# Shaping a nanobody against a MerR-type domain

A glycine in a short loop between helices was the most distinctive residue of this binding site. Having no side chain, it left its backbone open to hydrogen bonding, with a hydrophobic patch on one side and polar residues on the other. The target was a bacterial HTH MerR-type domain-containing protein, and the binder was a nanobody.

Target sequence: MKLDDLAAATGATVRQIRFLIGEGFVPPPEGGRTYARYGDAHVKAIRRFQRLKDLGFPNAAIRLLLDAREGVPVPVVEGVTLVIAPELLGSDAAVDQIVERTEARLRSALSSGAPKPRRRAAAGGAG

Starting nanobody: QWQLVESGGGLVQAGGSLRLSCTASGFTFSTYSMGWYRQTAGNEREWVALINKLGFLMYADSVKGRFTISRDNAKNTVYLQMNSLKPEDTAVYYCTARKYNSRTNRGVSYWGQGTPVTVSS

Computed backbone of the complex, before any changes:
């Protein structure tokens, strides 16, 4: 797609897209300056930046996060921190599945492995 | 009429601790990302830490493990606990409040007046 199509698909302005490419948040186009072409990777990179900005990350924080290729720590309780890939933050993608699997993994990790006597049935979870 | 008022700065010896506070008014504090920047003479402001409205935390590499950011939405206050202070932490510290909407490309960025911190050897 062309630059104007990328702007329409992401809601970003052409000026903002050029800034993001120049700063290294978005990869350069294929085909050079005169015949610039953009694809799904460019859409995803712009939307990732937008979600991180909406979550309140300044550009310096986004650069650090993306350069280190580390996930974002999200504290749950003392001693328990989730690490979430930046691509997933605020994306609405597969939220119910991720929550359900995360709950199961936490129960497994925090349990002693021994059956507890006289356990009551758990209330149904949202998921 | 928004306001950000920093306090808690001062002179401290290396290895010591300070707690900075920033009290906000004139906007809905709980919906903003709060943060701290610092600036030494002749340099650009450097990002230090953030805590967003959901409690997500990030720190600059230079302060990780020594500084802790927290917020109290009931008091409209953000804190920066600074431990194991070094002379290179000497700066004016600025509180910031940010809100950005990528759908409208509109953002707000508020800055406090700054509170000076001096760390002597």
């Amino acid at each position: 797609m062309k630059l104007d199509d990328l702007a329409a698909a992401t809601g970003a302005t052409v000026r903002q897209i050029r800034f993001l490419i120049g700063e290294g948040f978005v990869p350069p186009p294929e085909g050079g300056r005169t015949y610039a072409r953009y694809g799904d990777a460019h859409v995803k990179a712009i939307r990732r930046f937008q979600r991180l900005k909406d979550l309140g990350f300044p550009n310096a924080a986004i650069r650090l996060l993306l350069d280190a290729r580390e996930g974002v720590p999200v504290p749950v309780v003392e001693g328990v921190t989730l690490v979430i890939a930046p691509e997933l933050l605020g994306s609405d993608a597969a939220v119910d599945q991720i929550v359900e699997r995360t709950e199961a993994r936490l129960r497994s990790a925090l349990s002693s492995g021994a059956p507890k006597p006289r356990r009551r049935a758990a209330a149904g979870g949202a998921g | 009429q928004w306001q950000l008022v920093e306090s808690g700065g001062g002179l401290v010896q290396a290895g010591g601790s300070l707690r900075l506070s920033c009290t906000a008014s004139g906007f809905t504090f709980s919906t903003y990302s709060m943060g701290w920047y610092r600036q030494t003479a002749g340099n650009e402001r450097e990002w230090v830490a953030l805590i967003n409205k959901l409690g997500f935390l990030m720190y600059a590499d230079s302060v990780k493990g020594r500084f802790t950011i927290s917020r109290d939405n009931a008091k409209n206050t953000v804190y920066l606990q600074m431990n194991s202070l070094k002379p290179e932490d000497t700066a004016v510290y600025y509180c910031t409040a940010r809100k950005y909407n990528s759908r409208t490309n509109r953002g707000v960025s508020y800055w406090g007046q700054g509170t000076p911190v001096t760390v002597s050897s």

All structures and effects on binding were computed, not measured, and reflect how a structure prediction model judged the interface. Residues are numbered sequentially along each chain, without an antibody numbering scheme.

At the start, the binder's first variable loop, CDR1, met that glycine, Gly56. CDR2 and framework Trp47 covered the hydrophobic patch around target Phe57, while CDR3 reached the polar side. Each step modified the best design so far, and substitutions were carried forward only where stated.

## The two flanks of the glycine loop

Step 1 changed binder asparagine 105 to aspartate. The asparagine had rested against target Gln16 and hydrogen-bonded to it. Predicted affinity decreased, and the variant could not be placed reliably. Aspartate adds a charge and lacks the amide's hydrogen-bond donor, either of which may have mattered.

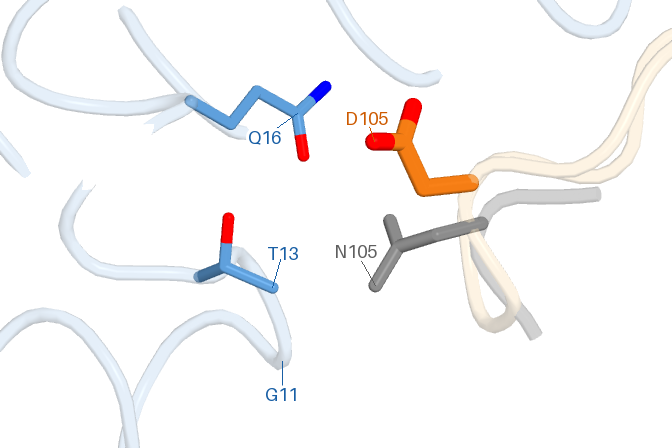
Binder asparagine 105 to aspartate near target Gly11, Thr13 and Gln16, with the old side chain gray, the new one orange and target residues blue. These views use one predicted model apiece and draw its polar contacts as dashes; the text follows the consensus of the predictions, so the two can differ.

Step 2 took binder methionine 58 to phenylalanine, at a position nestled among target Phe57, Ala61, Leu64 and Leu65. The variant was a far poorer predicted binder, with no dependable binding geometry. A rigid ring probably could not fit where the flexible methionine had.

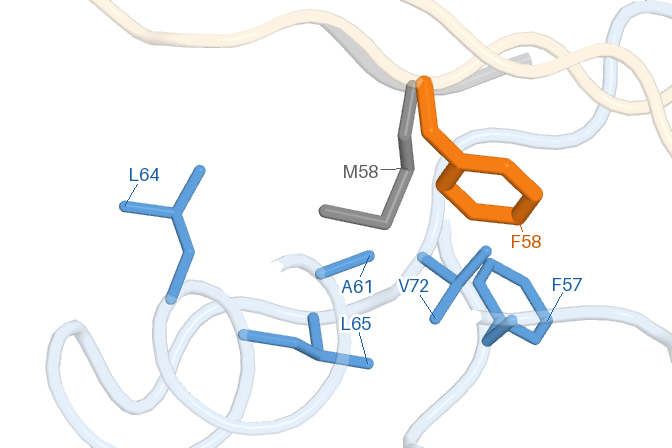
Binder methionine 58 to phenylalanine, overlaid on the earlier pose beside target Phe57, Ala61, Leu64 and Leu65.

In step 3, binder lysine 53 to methionine replaced a residue with no consistent target contact. Predicted affinity increased, and the substitution was kept. Methionine lay against target Leu55, so the gain may have come from removing a charge beside this nonpolar residue, from the added contact, or both.

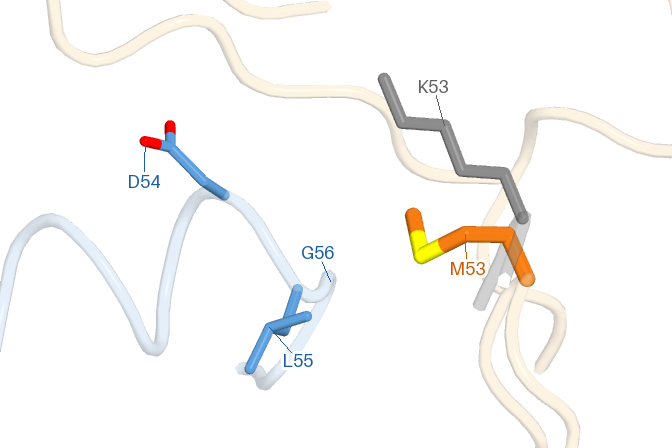
Binder lysine 53 to methionine beside target Asp54, Leu55 and Gly56.

Step 4 reversed a charge with binder arginine 98 to glutamate. The arginine had only grazed target Gly56 and Pro58. The variant scored about level with the best design so far and was set aside. Glutamate merely brushed Pro58, suggesting that charge mattered little here.

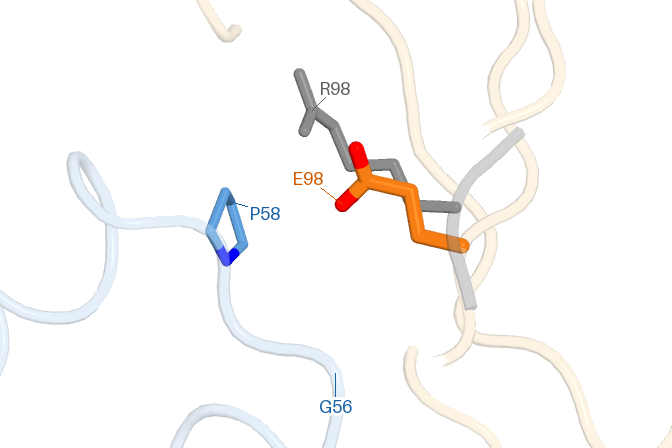
Binder arginine 98 to glutamate near target Gly56 and Pro58.

Step 5 changed binder tyrosine 100 to isoleucine, replacing a ring that lay against target Lys53. This design was expected to be a weaker binder. Isoleucine still touched Lys53, so the contacts did not explain the loss, although a flat ring may cover a lysine better.

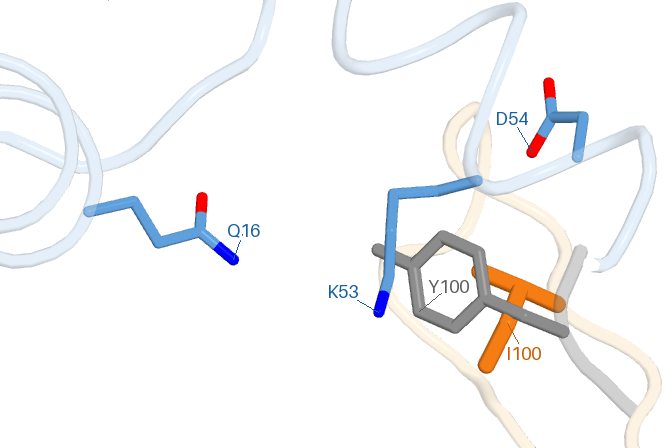
Binder tyrosine 100 to isoleucine with target Gln16, Lys53 and Asp54.

## The polar helix and the loop backbone

Step 6 combined three binder substitutions: methionine 53 to leucine, methionine 58 to leucine and serine 102 to arginine. Met53 had touched target Leu55, and Met58 target Ala61, Leu64 and Leu65. Ser102 had sat against target Gln50, hydrogen-bonding to target Asp54 through both side chain and backbone. The variant scored far below the best design so far, and its placement was uncertain. Arginine may have been too long for the serine's niche, but the leucines could also have contributed.

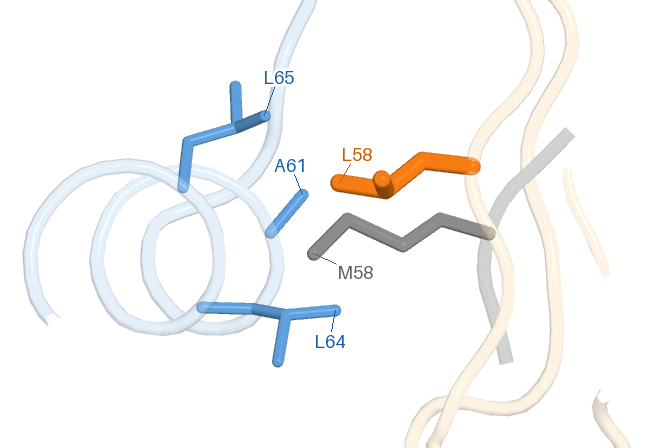
Binder methionine 58 to leucine beside target Ala61, Leu64 and Leu65.

Step 7 changed binder serine 33 to asparagine, leucine 54 to tyrosine and serine 102 to asparagine. Ser33 had hydrogen-bonded to the backbone of target Gly56, Leu54 had skimmed target Leu55 and Val74, and Ser102 had held target Asp54. Predicted affinity decreased sharply, and no convincing complex emerged. Every replacement was larger, making crowding plausible, though its source was unclear.

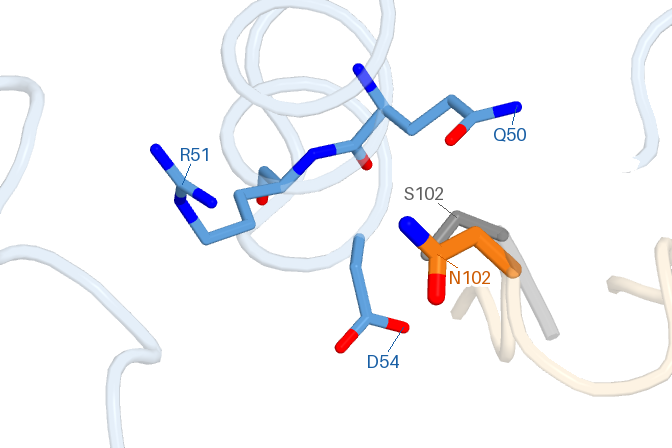
Binder serine 102 to asparagine with target Gln50, Arg51 and Asp54.

In step 8, the binder received serine 33 to glutamine, asparagine 52 to tryptophan and serine 102 to threonine. The old residues had hydrogen-bonded to the target at the Gly56 backbone, the Leu55 backbone and Asp54, respectively. The result was a much poorer predicted binder with no reliable pose. Bonds to a backbone require close approach, which the added bulk may have prevented.

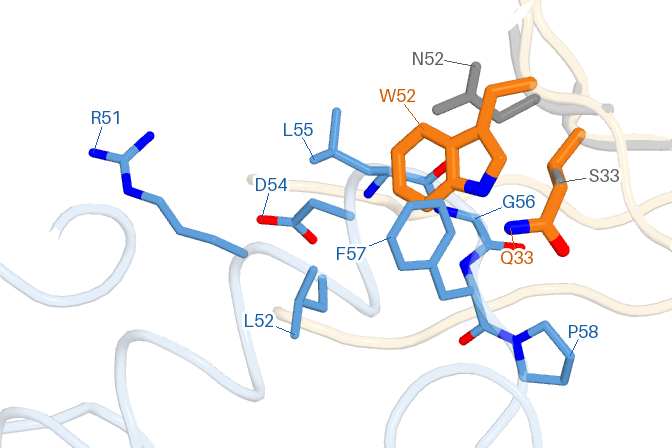
Binder asparagine 52 to tryptophan and serine 33 to glutamine, overlaid on the earlier pose near target Leu55, Gly56 and Phe57.

## CDR2 and the hydrophobic patch

Step 9 changed binder leucine 50 to aspartate, methionine 53 to leucine and phenylalanine 56 to methionine. Leu50 had leaned on target Phe57, Met53 on target Leu55, and Phe56 on target Phe57 and Val72. A far weaker binder was expected, and the model found no trustworthy arrangement. Burying aspartate's charge against a hydrophobic surface was a likely cause, though it was not tested alone.

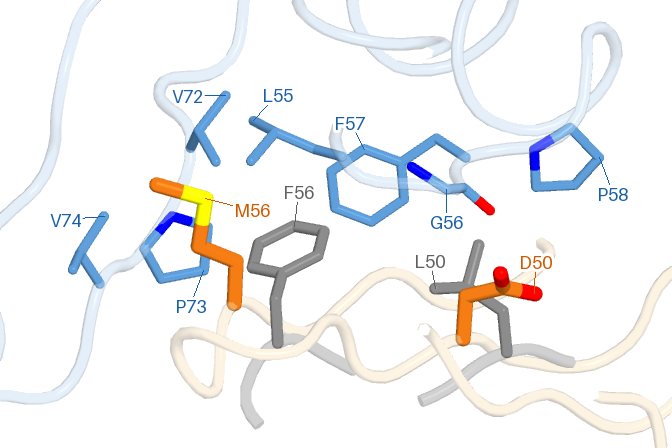
Binder phenylalanine 56 to methionine and leucine 50 to aspartate near target Phe57, Pro58, Val72 and Val74.

Step 10 returned binder methionine 53 to lysine, together with leucine 57 to isoleucine and arginine 106 to lysine. Of the old residues, only Met53 had a steady partner, target Leu55. The variant scored below the best design so far. Neither lysine engaged the target consistently, and the isoleucine just reached target Pro73. The loss was consistent with undoing step 3.

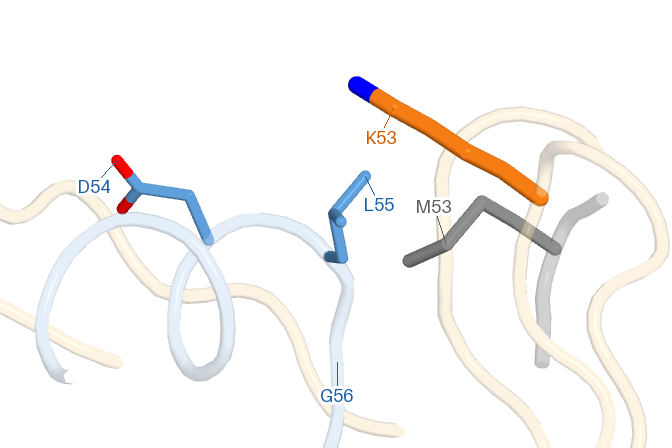
Binder methionine 53 to lysine beside target Asp54, Leu55 and Gly56.

Step 11 introduced binder leucine 50 to glutamine, phenylalanine 56 to leucine and arginine 98 to glutamine. Leu50 and Phe56 had shared target Phe57, with Phe56 also on target Val72, while Arg98 had brushed target Gly56 and Pro58. This was a better predicted binder, and all three substitutions were carried forward.

Binder Gln50 now lay against target Pro58, Leu56 met target Phe57 and Val74, and Gln98 kept the arginine's light contacts. Unlike aspartate, glutamine can sit by a nonpolar surface without burying a charge, and leucine preserved the hydrophobic character of position 56. The gain could not be assigned to any one change.

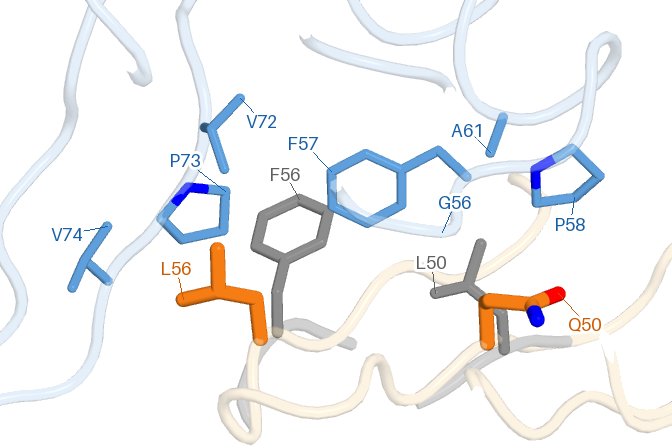
Binder phenylalanine 56 to leucine and leucine 50 to glutamine with target Phe57, Pro58, Val72 and Val74.

Step 12 changed binder methionine 53 to asparagine, again at the contact with target Leu55. Predicted affinity was essentially unchanged, and methionine stayed. Asparagine made only glancing contact with Leu55, which suggested that step 3 owed more to losing lysine than to hydrophobic packing.

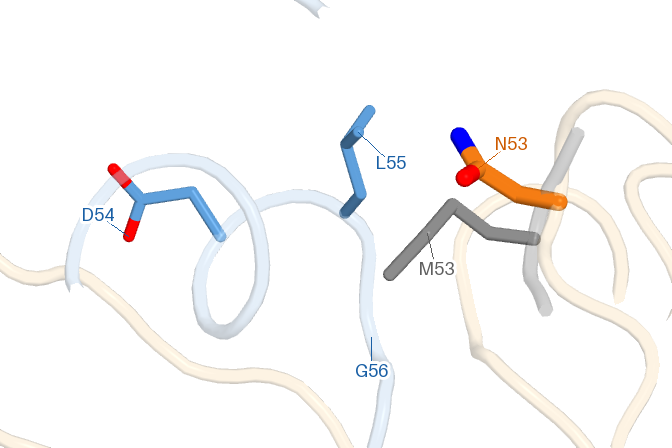
Binder methionine 53 to asparagine near target Asp54, Leu55 and Gly56.

Step 13 changed binder leucine 54 to valine, leucine 57 to isoleucine and methionine 58 to valine. The leucines had grazed target Leu55 and Pro73, respectively, and Met58 had rested on target Phe57, Leu64 and Leu65. The variant scored above the best design so far and replaced it.

Binder Val58 met target Phe57, Ala61 and Leu65, while Val54 and Ile57 had no lasting contacts. Elsewhere, binder Asn52 gained contact with target Phe57, Leu56 reached target Leu89, and Gln98 hydrogen-bonded to the target's Gly56 backbone. A shorter residue at position 58 may have let the surfaces settle closer, although its effect was not isolated.

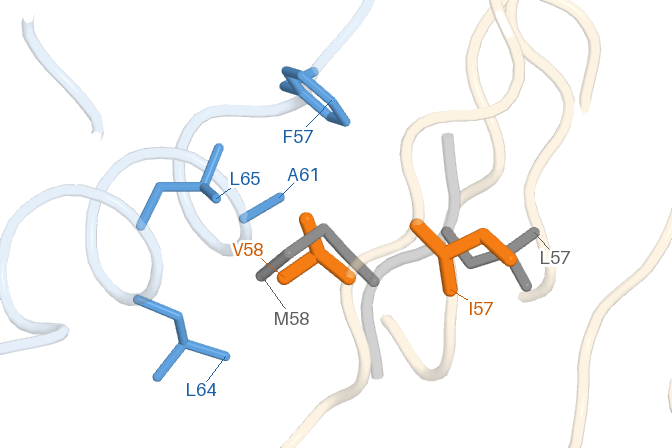
Binder methionine 58 to valine and leucine 57 to isoleucine with target Phe57, Ala61, Leu64 and Leu65.

## Around the glycine loop

Step 14 tested binder serine 33 to tyrosine. The serine had sat against target Gly56, bonded to its backbone. Predicted affinity decreased steeply, and the binding geometry became uncertain. The ring probably had no room where a small hydroxyl group had fitted.

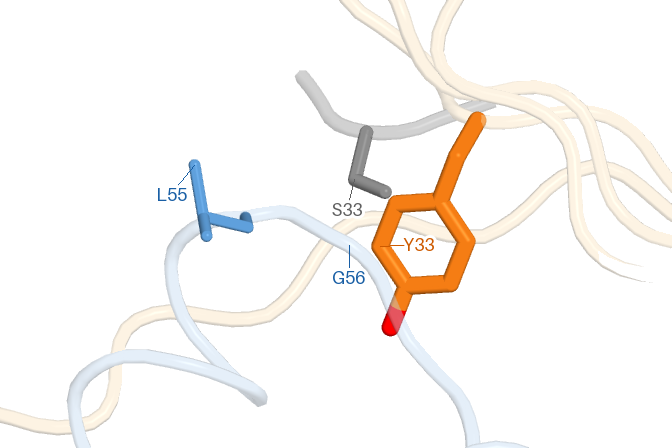
Binder serine 33 to tyrosine beside target Leu55 and Gly56.

Step 15 combined binder serine 33 to glycine, methionine 53 to lysine and glutamine 98 to asparagine. Ser33 and Gln98 had both bonded to the target's Gly56 backbone, with Gln98 also touching target Pro58 and Met53 touching target Leu55. The design was expected to be a much weaker binder.

Gly33 only skimmed target Gly56, Lys53 brushed target Asp54 and Leu55, and Asn98 had no regular partner. Binder Gln50 picked up a bond to the Gly56 backbone, but binder Trp47 lost target Pro58. The shortened side chains probably loosened the hold on the loop, and the lysine may have added to the cost.

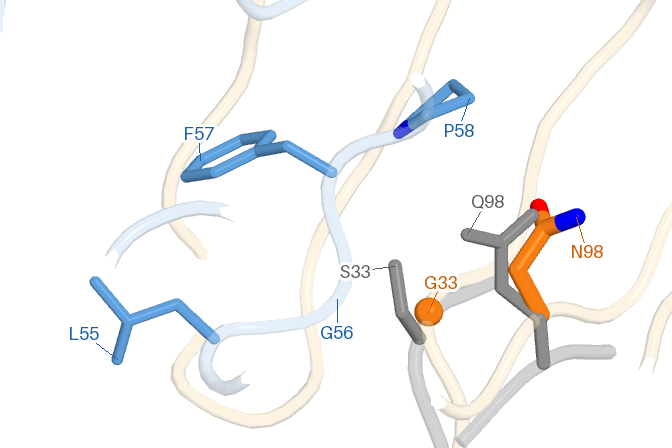
Binder glutamine 98 to asparagine and serine 33 to glycine near target Gly56, Phe57 and Pro58.

Step 16 changed binder serine 33 to asparagine, tyrosine 100 to asparagine and asparagine 101 to lysine. Their target partners had been Gly56, Lys53 and, faintly, Asp54. The variant scored far below the best design so far and could not be positioned with confidence. Changes at positions 33 and 100 had each been costly alone, so both may have contributed.

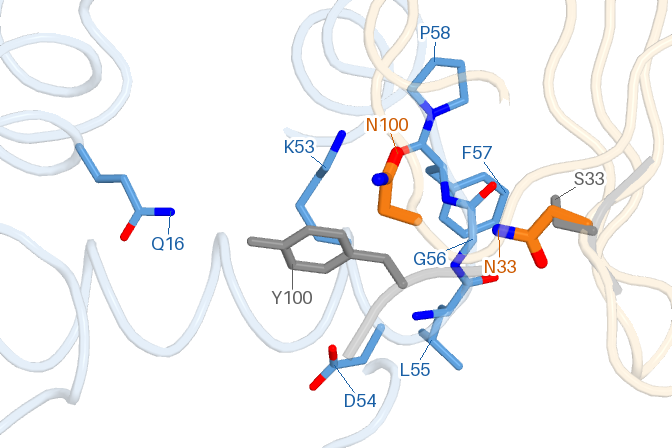
Binder tyrosine 100 to asparagine and serine 33 to asparagine, overlaid on the earlier pose near target Lys53, Asp54 and Gly56.

In step 17, the binder substitutions were methionine 53 to valine, leucine 56 to methionine and tyrosine 100 to serine. Met53 had covered target Leu55, Leu56 had met target Phe57, Val74 and Leu89, and Tyr100 had lain along target Lys53. The combination was a poorer predicted binder.

Met56 kept the leucine's partners and added target Val72, but Val53 lost steady contact and Ser100 only grazed the target around Lys53. Binder Gln98 lost its bond to target Gly56, and binder Asn105 lost its bonds to target Gln16 and the Gly11 backbone. Removing the tyrosine may have unsettled CDR3, though the other substitutions could not be excluded.

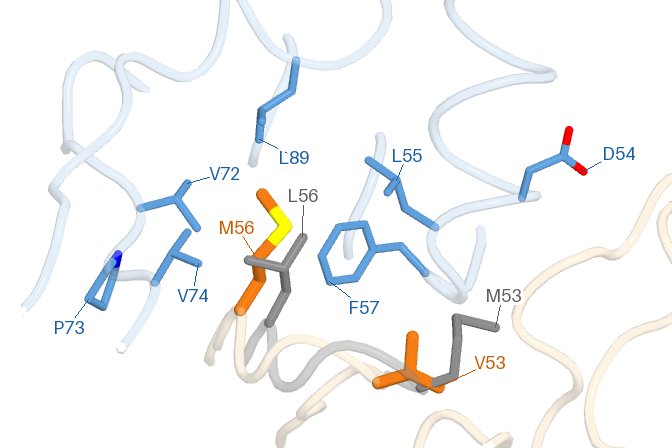
Binder leucine 56 to methionine and methionine 53 to valine with target Leu55, Phe57, Val72, Val74 and Leu89.

Step 18 changed binder glutamine 98 to lysine, replacing a residue that bonded to the target's Gly56 backbone and rested on target Pro58. The two designs scored about alike, and glutamine was retained. Lysine kept the Pro58 contact without the hydrogen bond, so that bond appeared dispensable.

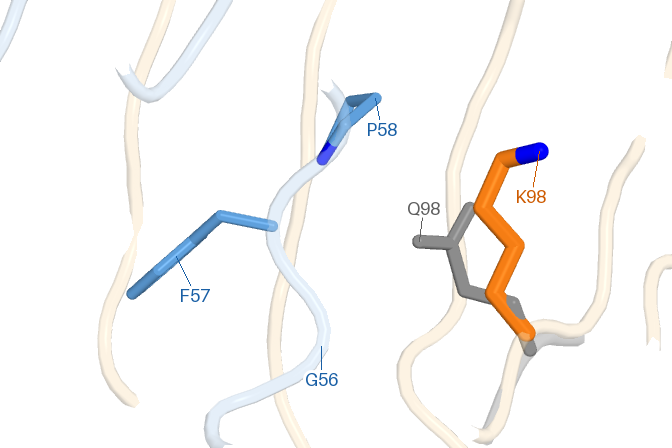
Binder glutamine 98 to lysine beside target Gly56, Phe57 and Pro58.

## The whole interface

The best design overall came from step 13 and included the substitutions of steps 3 and 11. It differed from the start by carrying Gln50, Met53, Val54, Leu56, Ile57, Val58 and Gln98. It was a far better predicted binder than the starting nanobody, with a confidently modelled interface.

Final nanobody: QWQLVESGGGLVQAGGSLRLSCTASGFTFSTYSMGWYRQTAGNEREWVAQINMVGLIVYADSVKGRFTISRDNAKNTVYLQMNSLKPEDTAVYYCTAQKYNSRTNRGVSYWGQGTPVTVSS

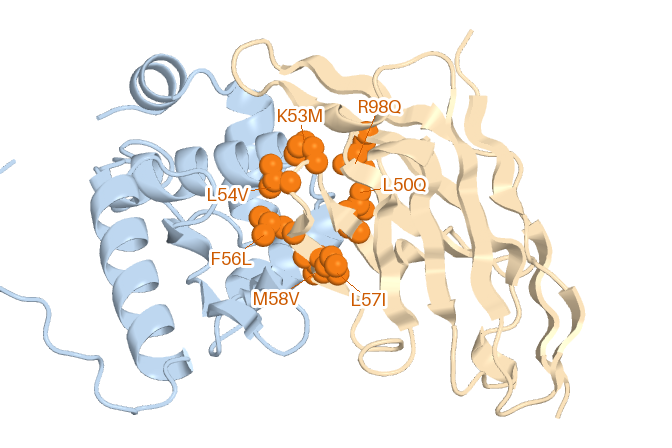
The final complex, with the target pale blue, the binder pale orange and side chains that differ from the start as orange spheres.

The predictions favored a binder that met the target's glycine loop with compact hydrogen-bonding side chains, Ser33 and Asn52. On the polar flank, they favored an aromatic Tyr100 over target Lys53 and a neutral Asn105 at target Gln16. Binder Ser102 held target Asp54, although its replacements were tested only in combinations. Over the hydrophobic patch, the preferred binder set was aromatic Trp47, aliphatic Leu56 and Val58, and uncharged Gln50. Binder position 53 accepted neutral methionine or asparagine, while position 98 tolerated long side chains of differing charge.

The predictions argued most clearly against bulky rings at binder positions 33 and 58, and also against lysine at 53, isoleucine at 100 and aspartate at 105. Less directly, they discouraged a charge at binder position 50 and extra bulk at 52 or 102.